Substitutions in a minibinder against RsbW

The target is the bacterial serine/threonine-protein kinase RsbW.

Target sequence: MMSETSMNVDIVVPNQTRYLRLIGNIAEQIAKELEADAYDQDTLAYHLNLVLTEAVANAIEYAGSKRPDETVKVCLSIADKEILIRVYDHGQGFDIARVPPPDVDHLSERGRGIFFIRNLMDSVDYRKADDGNVLEMRKTLK

Starting binder, the first reference: MRVVLPYHPPIPGAGTIEIVASLPSFEAAKVFLEILIKVAREHGYIRGMEELAKELRRRVEELEQ

Computed backbone of the complex, before any changes:
Amino acid sequence: MMSETSMNVDIVVPNQTRYLRLIGNIAEQIAKELEADAYDQDTLAYHLNLVLTEAVANAIEYAGSKRPDETVKVCLSIADKEILIRVYDHGQGFDIARVPPPDVDHLSERGRGIFFIRNLMDSVDYRKADDGNVLEMRKTLK
Amino acid sequence: MRVVLPYHPPIPGAGTIEIVASLPSFEAAKVFLEILIKVAREHGYIRGMEELAKELRRRVEELEQ
């Protein structure tokens, strides 16, 4: 029942891995409420859970351990049949274009996560922001 | 409609969880709160999540009046 107008959800959590599944599960459940074929809803929910879990895990990794009160911010927007996700971190960042494809025998956590994000989302952009970096991801709903 | 949830997990050094949602309707807000209740209960290993689920249930009941 959320298809006719826009919605926005901003979530701020401490940069700790115990919150990864919380964020992923919120996104998964939101996806299950969107208007789509029932099969496509389950697939979308799974993909958003995976993408967000990997994106937040990367954000926590880049935040490091210098600031114990540091947070990760996730913004999820849905409008006009488009999902927009932004994940903000406070680290030095990385060059997403230089992340190598995962090796079948030795998948790095970063390479695996970026691989899933690039393959499951229609667009991916990672850029500097005010106090760190933002990973921006878009997916068109059918 | 706007839902604002500042939550302080009872874990030393954990900081605050904040959720701010802008939703298109009263009904969408109830659905969103039900999602948060479900997820909070599934993550009971994070201290305070059951208390959060109870507070969220109370907010749903207030919306239904």
């Amino acid at each position: 029942m959320m298809s006719e107008t826009s919605m926005n959800v901003d979530i701020v959590v401490p940069n700790q891995t115990r919150y990864l599944r919380l964020i992923g599960n919120i996104a998964e459940q939101i996806a299950k409420e969107l208007e789509a074929d029932a099969y496509d809803q389950d697939t979308l929910a799974y993909h958003l859970n995976l993408v967000l879990t990997e994106a937040v895990a990367n954000a926590i990794e880049y935040a490091g351990s210098k600031r114990p009160d540091e947070t990760v911010k996730v913004c999820l927007s849905i409008a006009d049949k488009e999902i927009l996700i932004r994940v903000y971190d406070h680290g030095q960042g990385f060059d997403i274009a230089r992340v190598p494809p995962p090796d079948v025998d030795h998948l790095s956590e970063r390479g695996r996560g970026i691989f899933f994000i690039r393959n499951l989302m229609d667009s991916v952009d990672y850029r500097k922001a005010d106090d760190g970096n933002v990973l921006e991801m878009r997916k068109t709903l059918k | 409609m706007r839902v604002v949830l500042p939550y302080h997990p009872p874990i030393p050094g954990a900081g605050t969880i904040e959720i701010v949602a802008s939703l298109p309707s009263f009904e969408a807000a109830k659905v969103f709160l039900e999602i948060l209740i479900k997820v909070a209960r599934e993550h009971g290993y994070i201290r305070g999540m059951e208390e959060l689920a109870k507070e969220l249930r109370r907010r749903v009941e207030e919306l239904e009046q």

Every structure and outcome here is a computer prediction, and none has been tested in the laboratory.

What does V39N do in the binder's first helix, where Val39 lies against the target's Leu22, Asn25 and Ile26? The mutant is far less likely to bind, by the model. Asn39 touches only Asn25, probably because a polar amide is a poor partner for the two hydrophobic side chains.

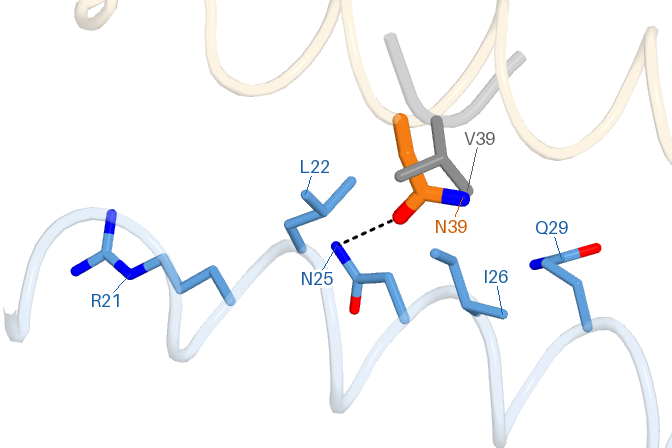
V39N, with the old side chain in gray, the new one in orange, and target residues including Leu22, Asn25 and Ile26 in blue. Each close-up shows one of several predicted models, with close polar atoms joined by dashes; a bond that most other predictions lack is treated as absent in the text.

How about L36A, which shortens a leucine of the same helix that touches the target's Ile26? The modelled interface deteriorates. Ala36 has no lasting contact with the target, so a methyl group seems too short to reach Ile26.

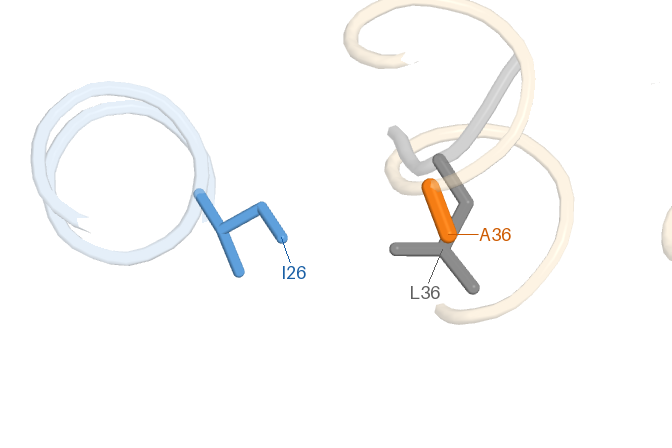
L36A beside the target's Ile26.

On the binder's second strand, Ile17 rests against the target's Val13 and Tyr19, so what follows from I17H? This substitution is expected to hurt. His17 leaves both partners for the target's Pro14. Its flat, polar ring probably suits that hydrophobic spot less well than isoleucine does.

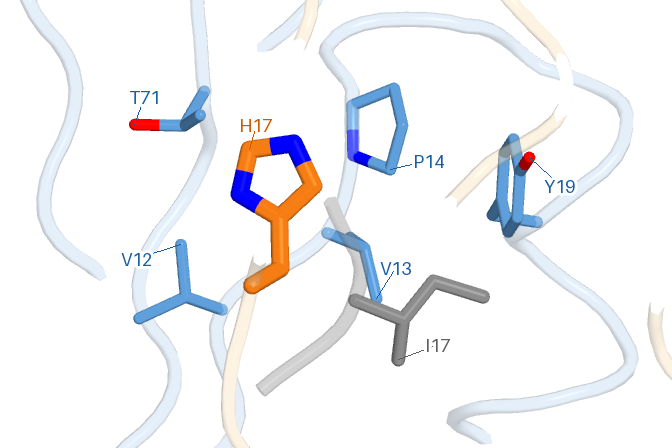
I17H with the target's Val13, Pro14 and Tyr19.

What happens with L23H, further along the strand, where Leu23 meets the target's Met7? By the model, binding becomes much less likely. The binder cannot be placed reliably, leaving no new contacts to interpret, but methionine plausibly needs a nonpolar neighbor.

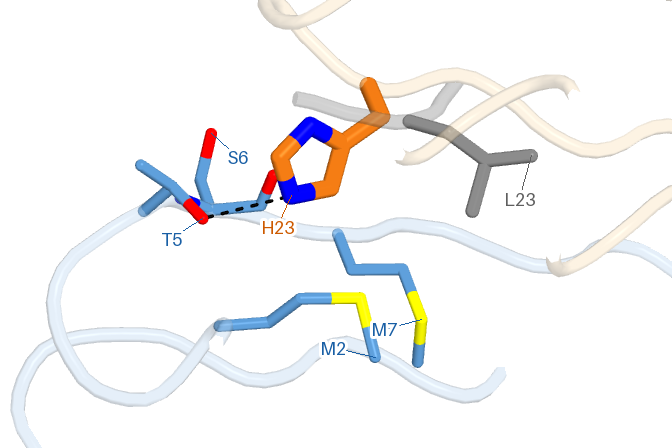
L23H near the target's Thr5, Ser6 and Met7.

Does I46L matter in the binder's second helix, where Ile46 touches the target's Arg18? The predicted chance of binding hardly moves, and the reference stays. Leu46 keeps Arg18 and adds the target's Tyr19, a contact that apparently brings little.

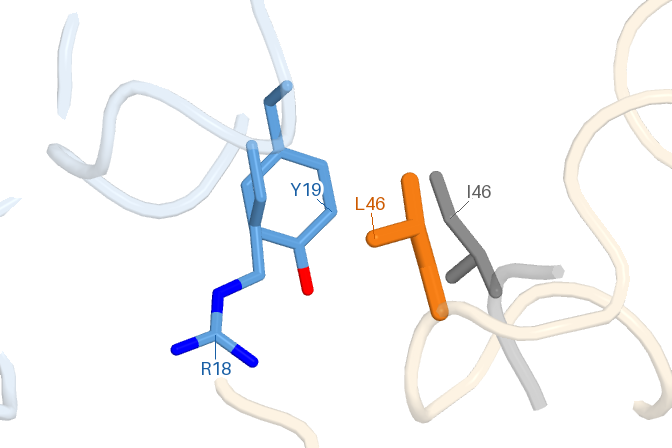
I46L with the target's Arg18 and Tyr19.

What of Y45F, which takes the hydroxyl from a binder loop tyrosine that only grazes the target's Arg21? It is expected to make little difference and is not kept. Phe45 has no persistent target contact, suggesting that the hydroxyl contributes little.

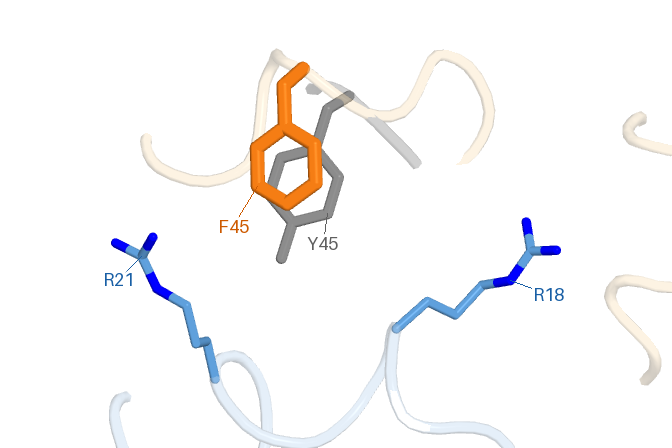
Y45F near the target's Arg18 and Arg21.

Lys38, in the binder's first helix, lies along the target's Gln29 and hydrogen bonds to it, so how does K38T fare? The mutant is about as likely to bind as the reference, by the model, and is set aside. Thr38 loses both interactions. A surface hydrogen bond competes with water, which may explain why this one is dispensable.

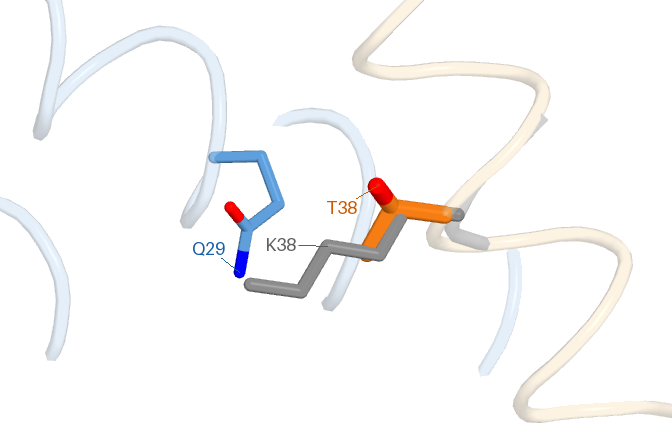
K38T beside the target's Gln29.

What if L36R puts a charge where the binder's Leu36 meets the target's Ile26? This is expected to hurt badly. No dependable arrangement of the complex emerges. Taken with the alanine mutant, the result suggests that this position needs both reach and nonpolar character.

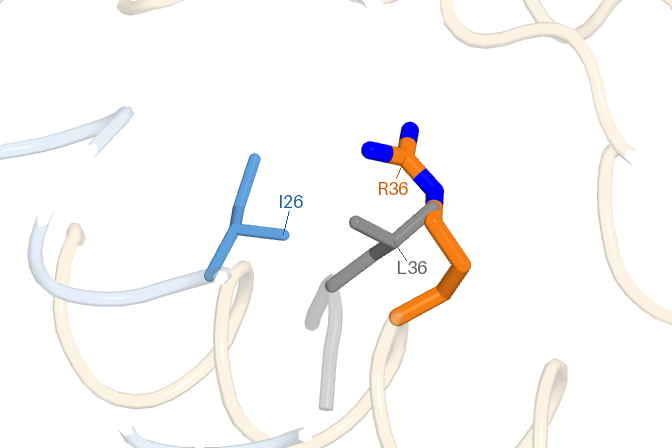
L36R with the target's Ile26.

How does I46V, which trims the binder isoleucine touching the target's Arg18, compare? The modelled interface is about as good as before, and the reference is unchanged. Val46 makes no consistent target contact, so touching Arg18 from here appears optional.

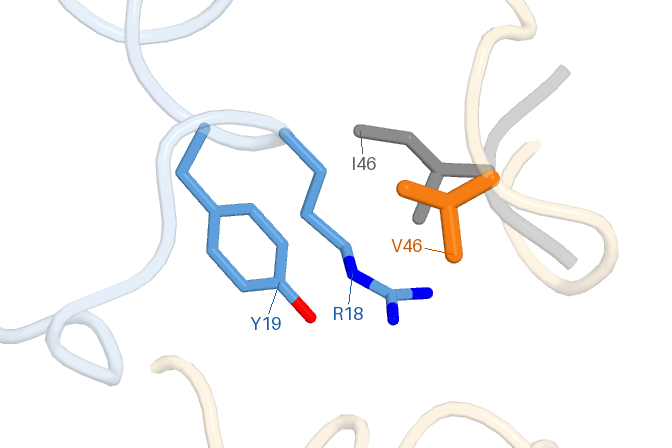
I46V near the target's Arg18 and Tyr19.

What comes of I17E, which puts an acid in place of the strand isoleucine against the target's Val13 and Tyr19? The modelled interface deteriorates sharply. Glu17 lies against the target's Val12 and Pro14 instead. Like histidine, it abandons the original partners, and the cost of burying a charge may explain the larger effect.

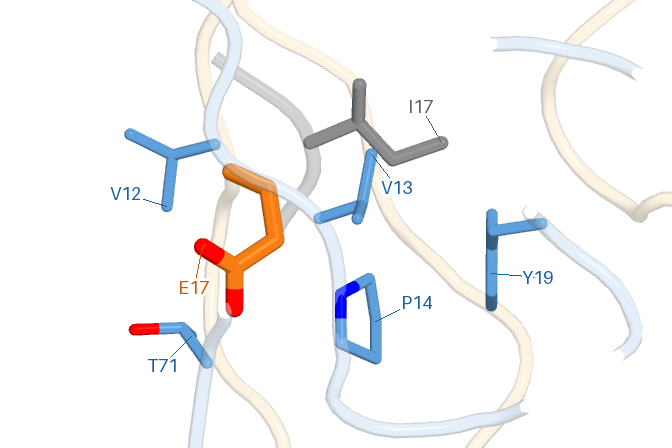
I17E among the target's Val12, Val13, Pro14 and Tyr19.

Phe32, in the binder's first helix, bridges Val9 on a target strand and Ile30 on a target helix, so what does F32D do? The model makes this mutant far less likely to bind and leaves its position uncertain. A small, charged aspartate presumably cannot replace a large ring between hydrophobic residues.

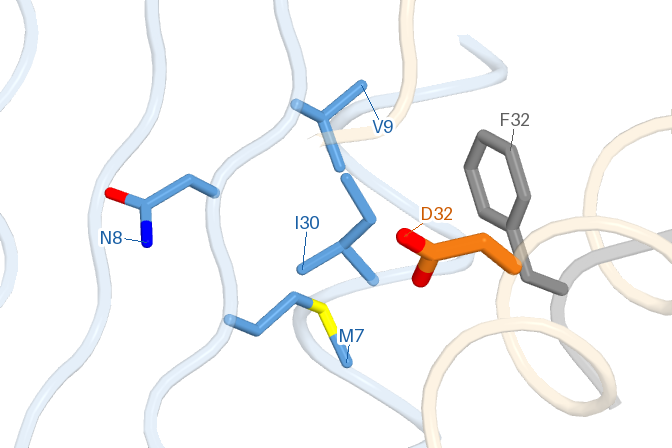
F32D with the target's Val9 and Ile30.

How does L23Q affect the spot where the binder's Leu23 touches the target's Met7? It is expected to hurt greatly. Gln23 loses Met7 and merely brushes the target's Met2, while the binder's Ala21 and Ile35 lose the target's Val9 and Ile30, respectively. Both polar replacements point to a need for a hydrophobic side chain.

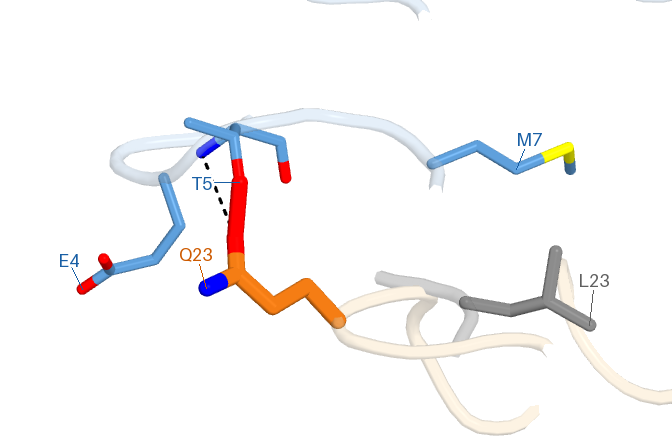
L23Q near the target's Glu4, Thr5 and Met7.

And A21P, at a binder strand alanine that sits against the target's Val9? Binding is less likely, by the model. Pro21 only skims the target's Asn8 and Val9. The binder's neighboring Val20 and Ser22 pair with the target strand through backbone hydrogen bonds, and proline's restricted geometry probably fits such a stretch poorly.

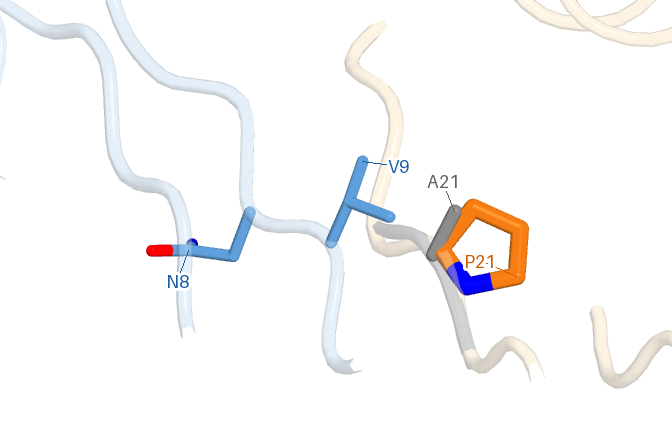
A21P beside the target's Asn8 and Val9.

What is the effect of F32Y, adding a hydroxyl to the binder ring between the target's Val9 and Ile30? The modelled interface deteriorates severely. Tyr32 retains Val9 but loses Ile30. An aromatic ring alone seems insufficient, perhaps because this hydrophobic space has neither room nor a partner for the hydroxyl.

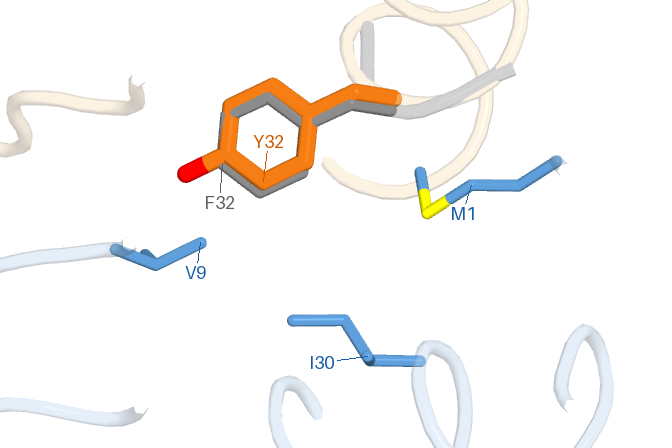
F32Y with the target's Met1, Val9 and Ile30.

What does G44P do at a binder loop glycine with no regular target contact? The mutant is far more likely to bind, by the model, and becomes the reference. Pro44 also stays off the target, but the binder's Tyr45 now meets the target's Arg18, and its Ile46 reaches the target's Leu22. Proline may stiffen the loop in a shape that suits the interface.

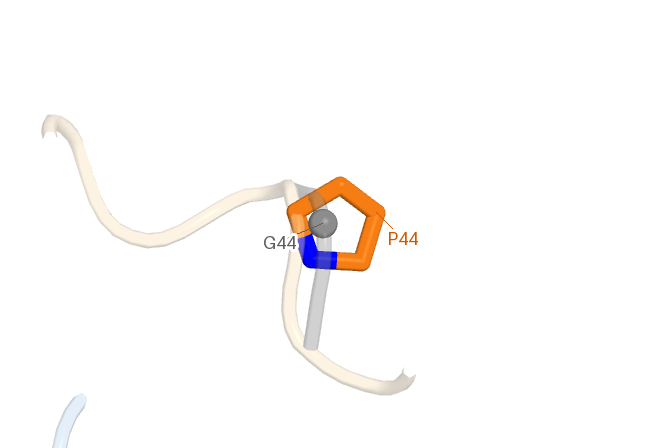
G44P, with no target residue near enough to draw.

With Pro44 in place, what follows when Y45Q replaces the loop tyrosine now resting on the target's Arg18? It is expected neither to help nor to hurt, and Tyr45 stays. Gln45 has no stable target contact, while the binder's His43 gains a hydrogen bond to the backbone of the target's Leu22. As with phenylalanine, the side chain here seems to matter little.

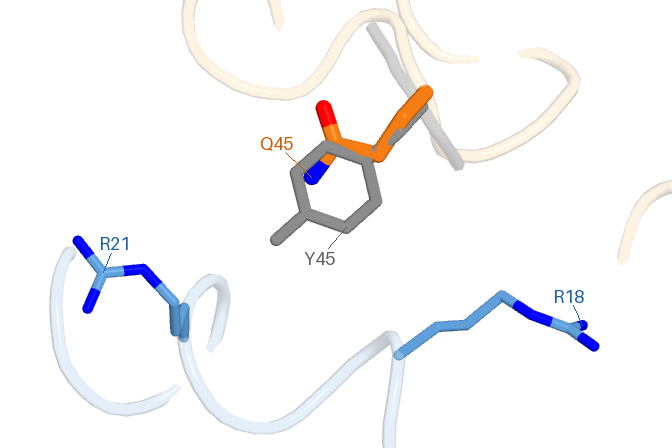
Y45Q near the target's Arg18 and Arg21.

How about I35Q in the binder's first helix, where Ile35 leans on the target's Gln29? By the model, binding is much less likely. Gln35 still touches Gln29, but the binder's Lys38 loses its hydrogen bond to that residue, and its Val39 loses the target's Ile26. Since K38T gives up that bond harmlessly, disturbed hydrophobic packing is the likelier cause.

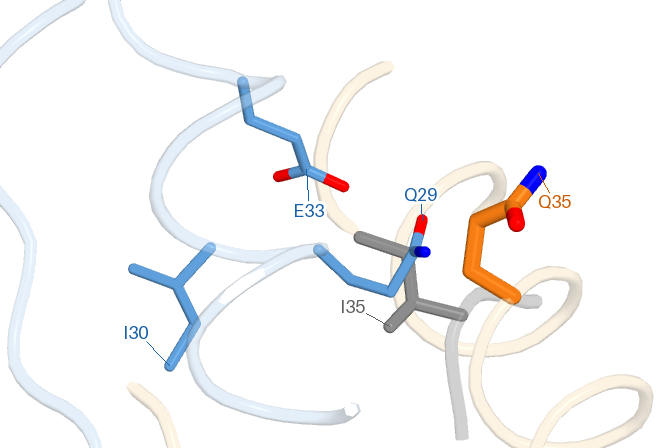
I35Q with the target's Gln29, Ile30 and Glu33.

What happens when I46G removes a binder side chain that now touches the target's Arg18, Tyr19 and Leu22? The modelled interface improves, and this mutant, which also carries Pro44, becomes the reference. Gly46 makes no lasting contact, but the binder's Met49 meets Leu22 as its Val39 leaves it. The backbones of the binder's Gly13 and Ala14 gain hydrogen bonds to the target's Gln16 and Tyr19, respectively. Removing bulk may let the binder settle differently, although a few other contacts are lost.

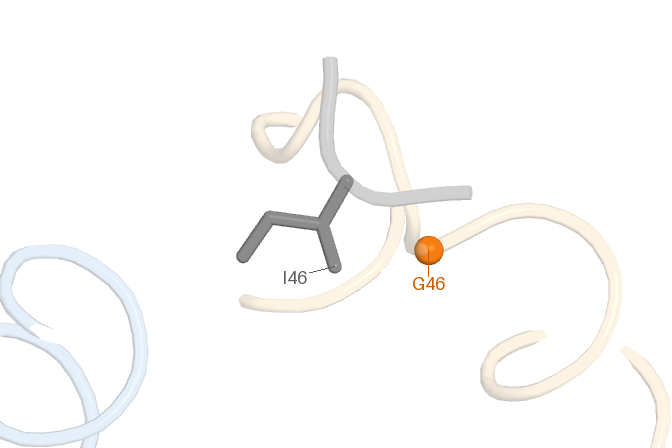
I46G, with the old binder laid onto the new pose and no target residue near enough to draw.

What does V39L do by enlarging the binder valine that sits against the target's Asn25 and Ile26? It is expected to hurt a great deal. Leu39 keeps both partners, but the binder's Leu36 loses Ile26 and its Met49 loses the target's Leu22. A new salt bridge from the binder's Lys38 to the target's Glu33 does not compensate. The larger side chain probably pushes its neighbors off the target helix.

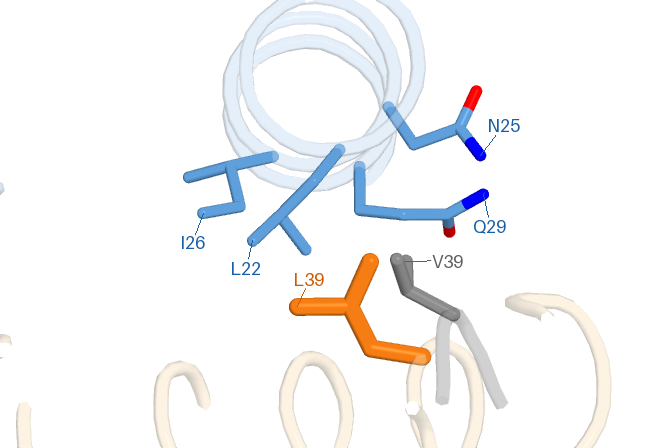
V39L with the target's Leu22, Asn25, Ile26 and Gln29.

The best design overall is G44P/I46G, which the model finds far more likely to bind than the starting binder.

Its sequence: MRVVLPYHPPIPGAGTIEIVASLPSFEAAKVFLEILIKVAREHPYGRGMEELAKELRRRVEELEQ

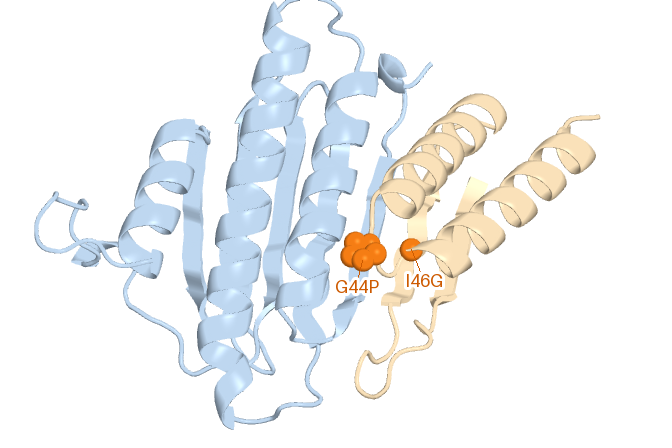
The whole final complex, with the target in pale blue, the binder in pale orange and the side chains that differ from the start as orange spheres.

What, then, does RsbW want from a binder? The predictions favor a paired strand beside closely fitted hydrophobic side chains. The binder's Glu18, Val20 and Ser22 make backbone hydrogen bonds to the target's Val12, Asp10 and Asn8. Along that binder strand, Ile17 covers the target's Val13 and Tyr19, and Leu23 covers its Met7. On the binder's first helix, the favored residues are Phe32 against the target's Val9, Ile35 against its Gln29 and Ile30, and Leu36 and the compact Val39 against its Ile26.

Binder positions 38 and 45 tolerate the substitutions tried. Proline is favored at loop position 44 and, with that proline present, glycine at 46, though neither holds the target directly. The predictions disfavor polar or charged residues at the hydrophobic positions, proline at strand position 21, and even modest changes of fit: a hydroxyl at 32, a shorter side chain at 36 or a larger one at 39.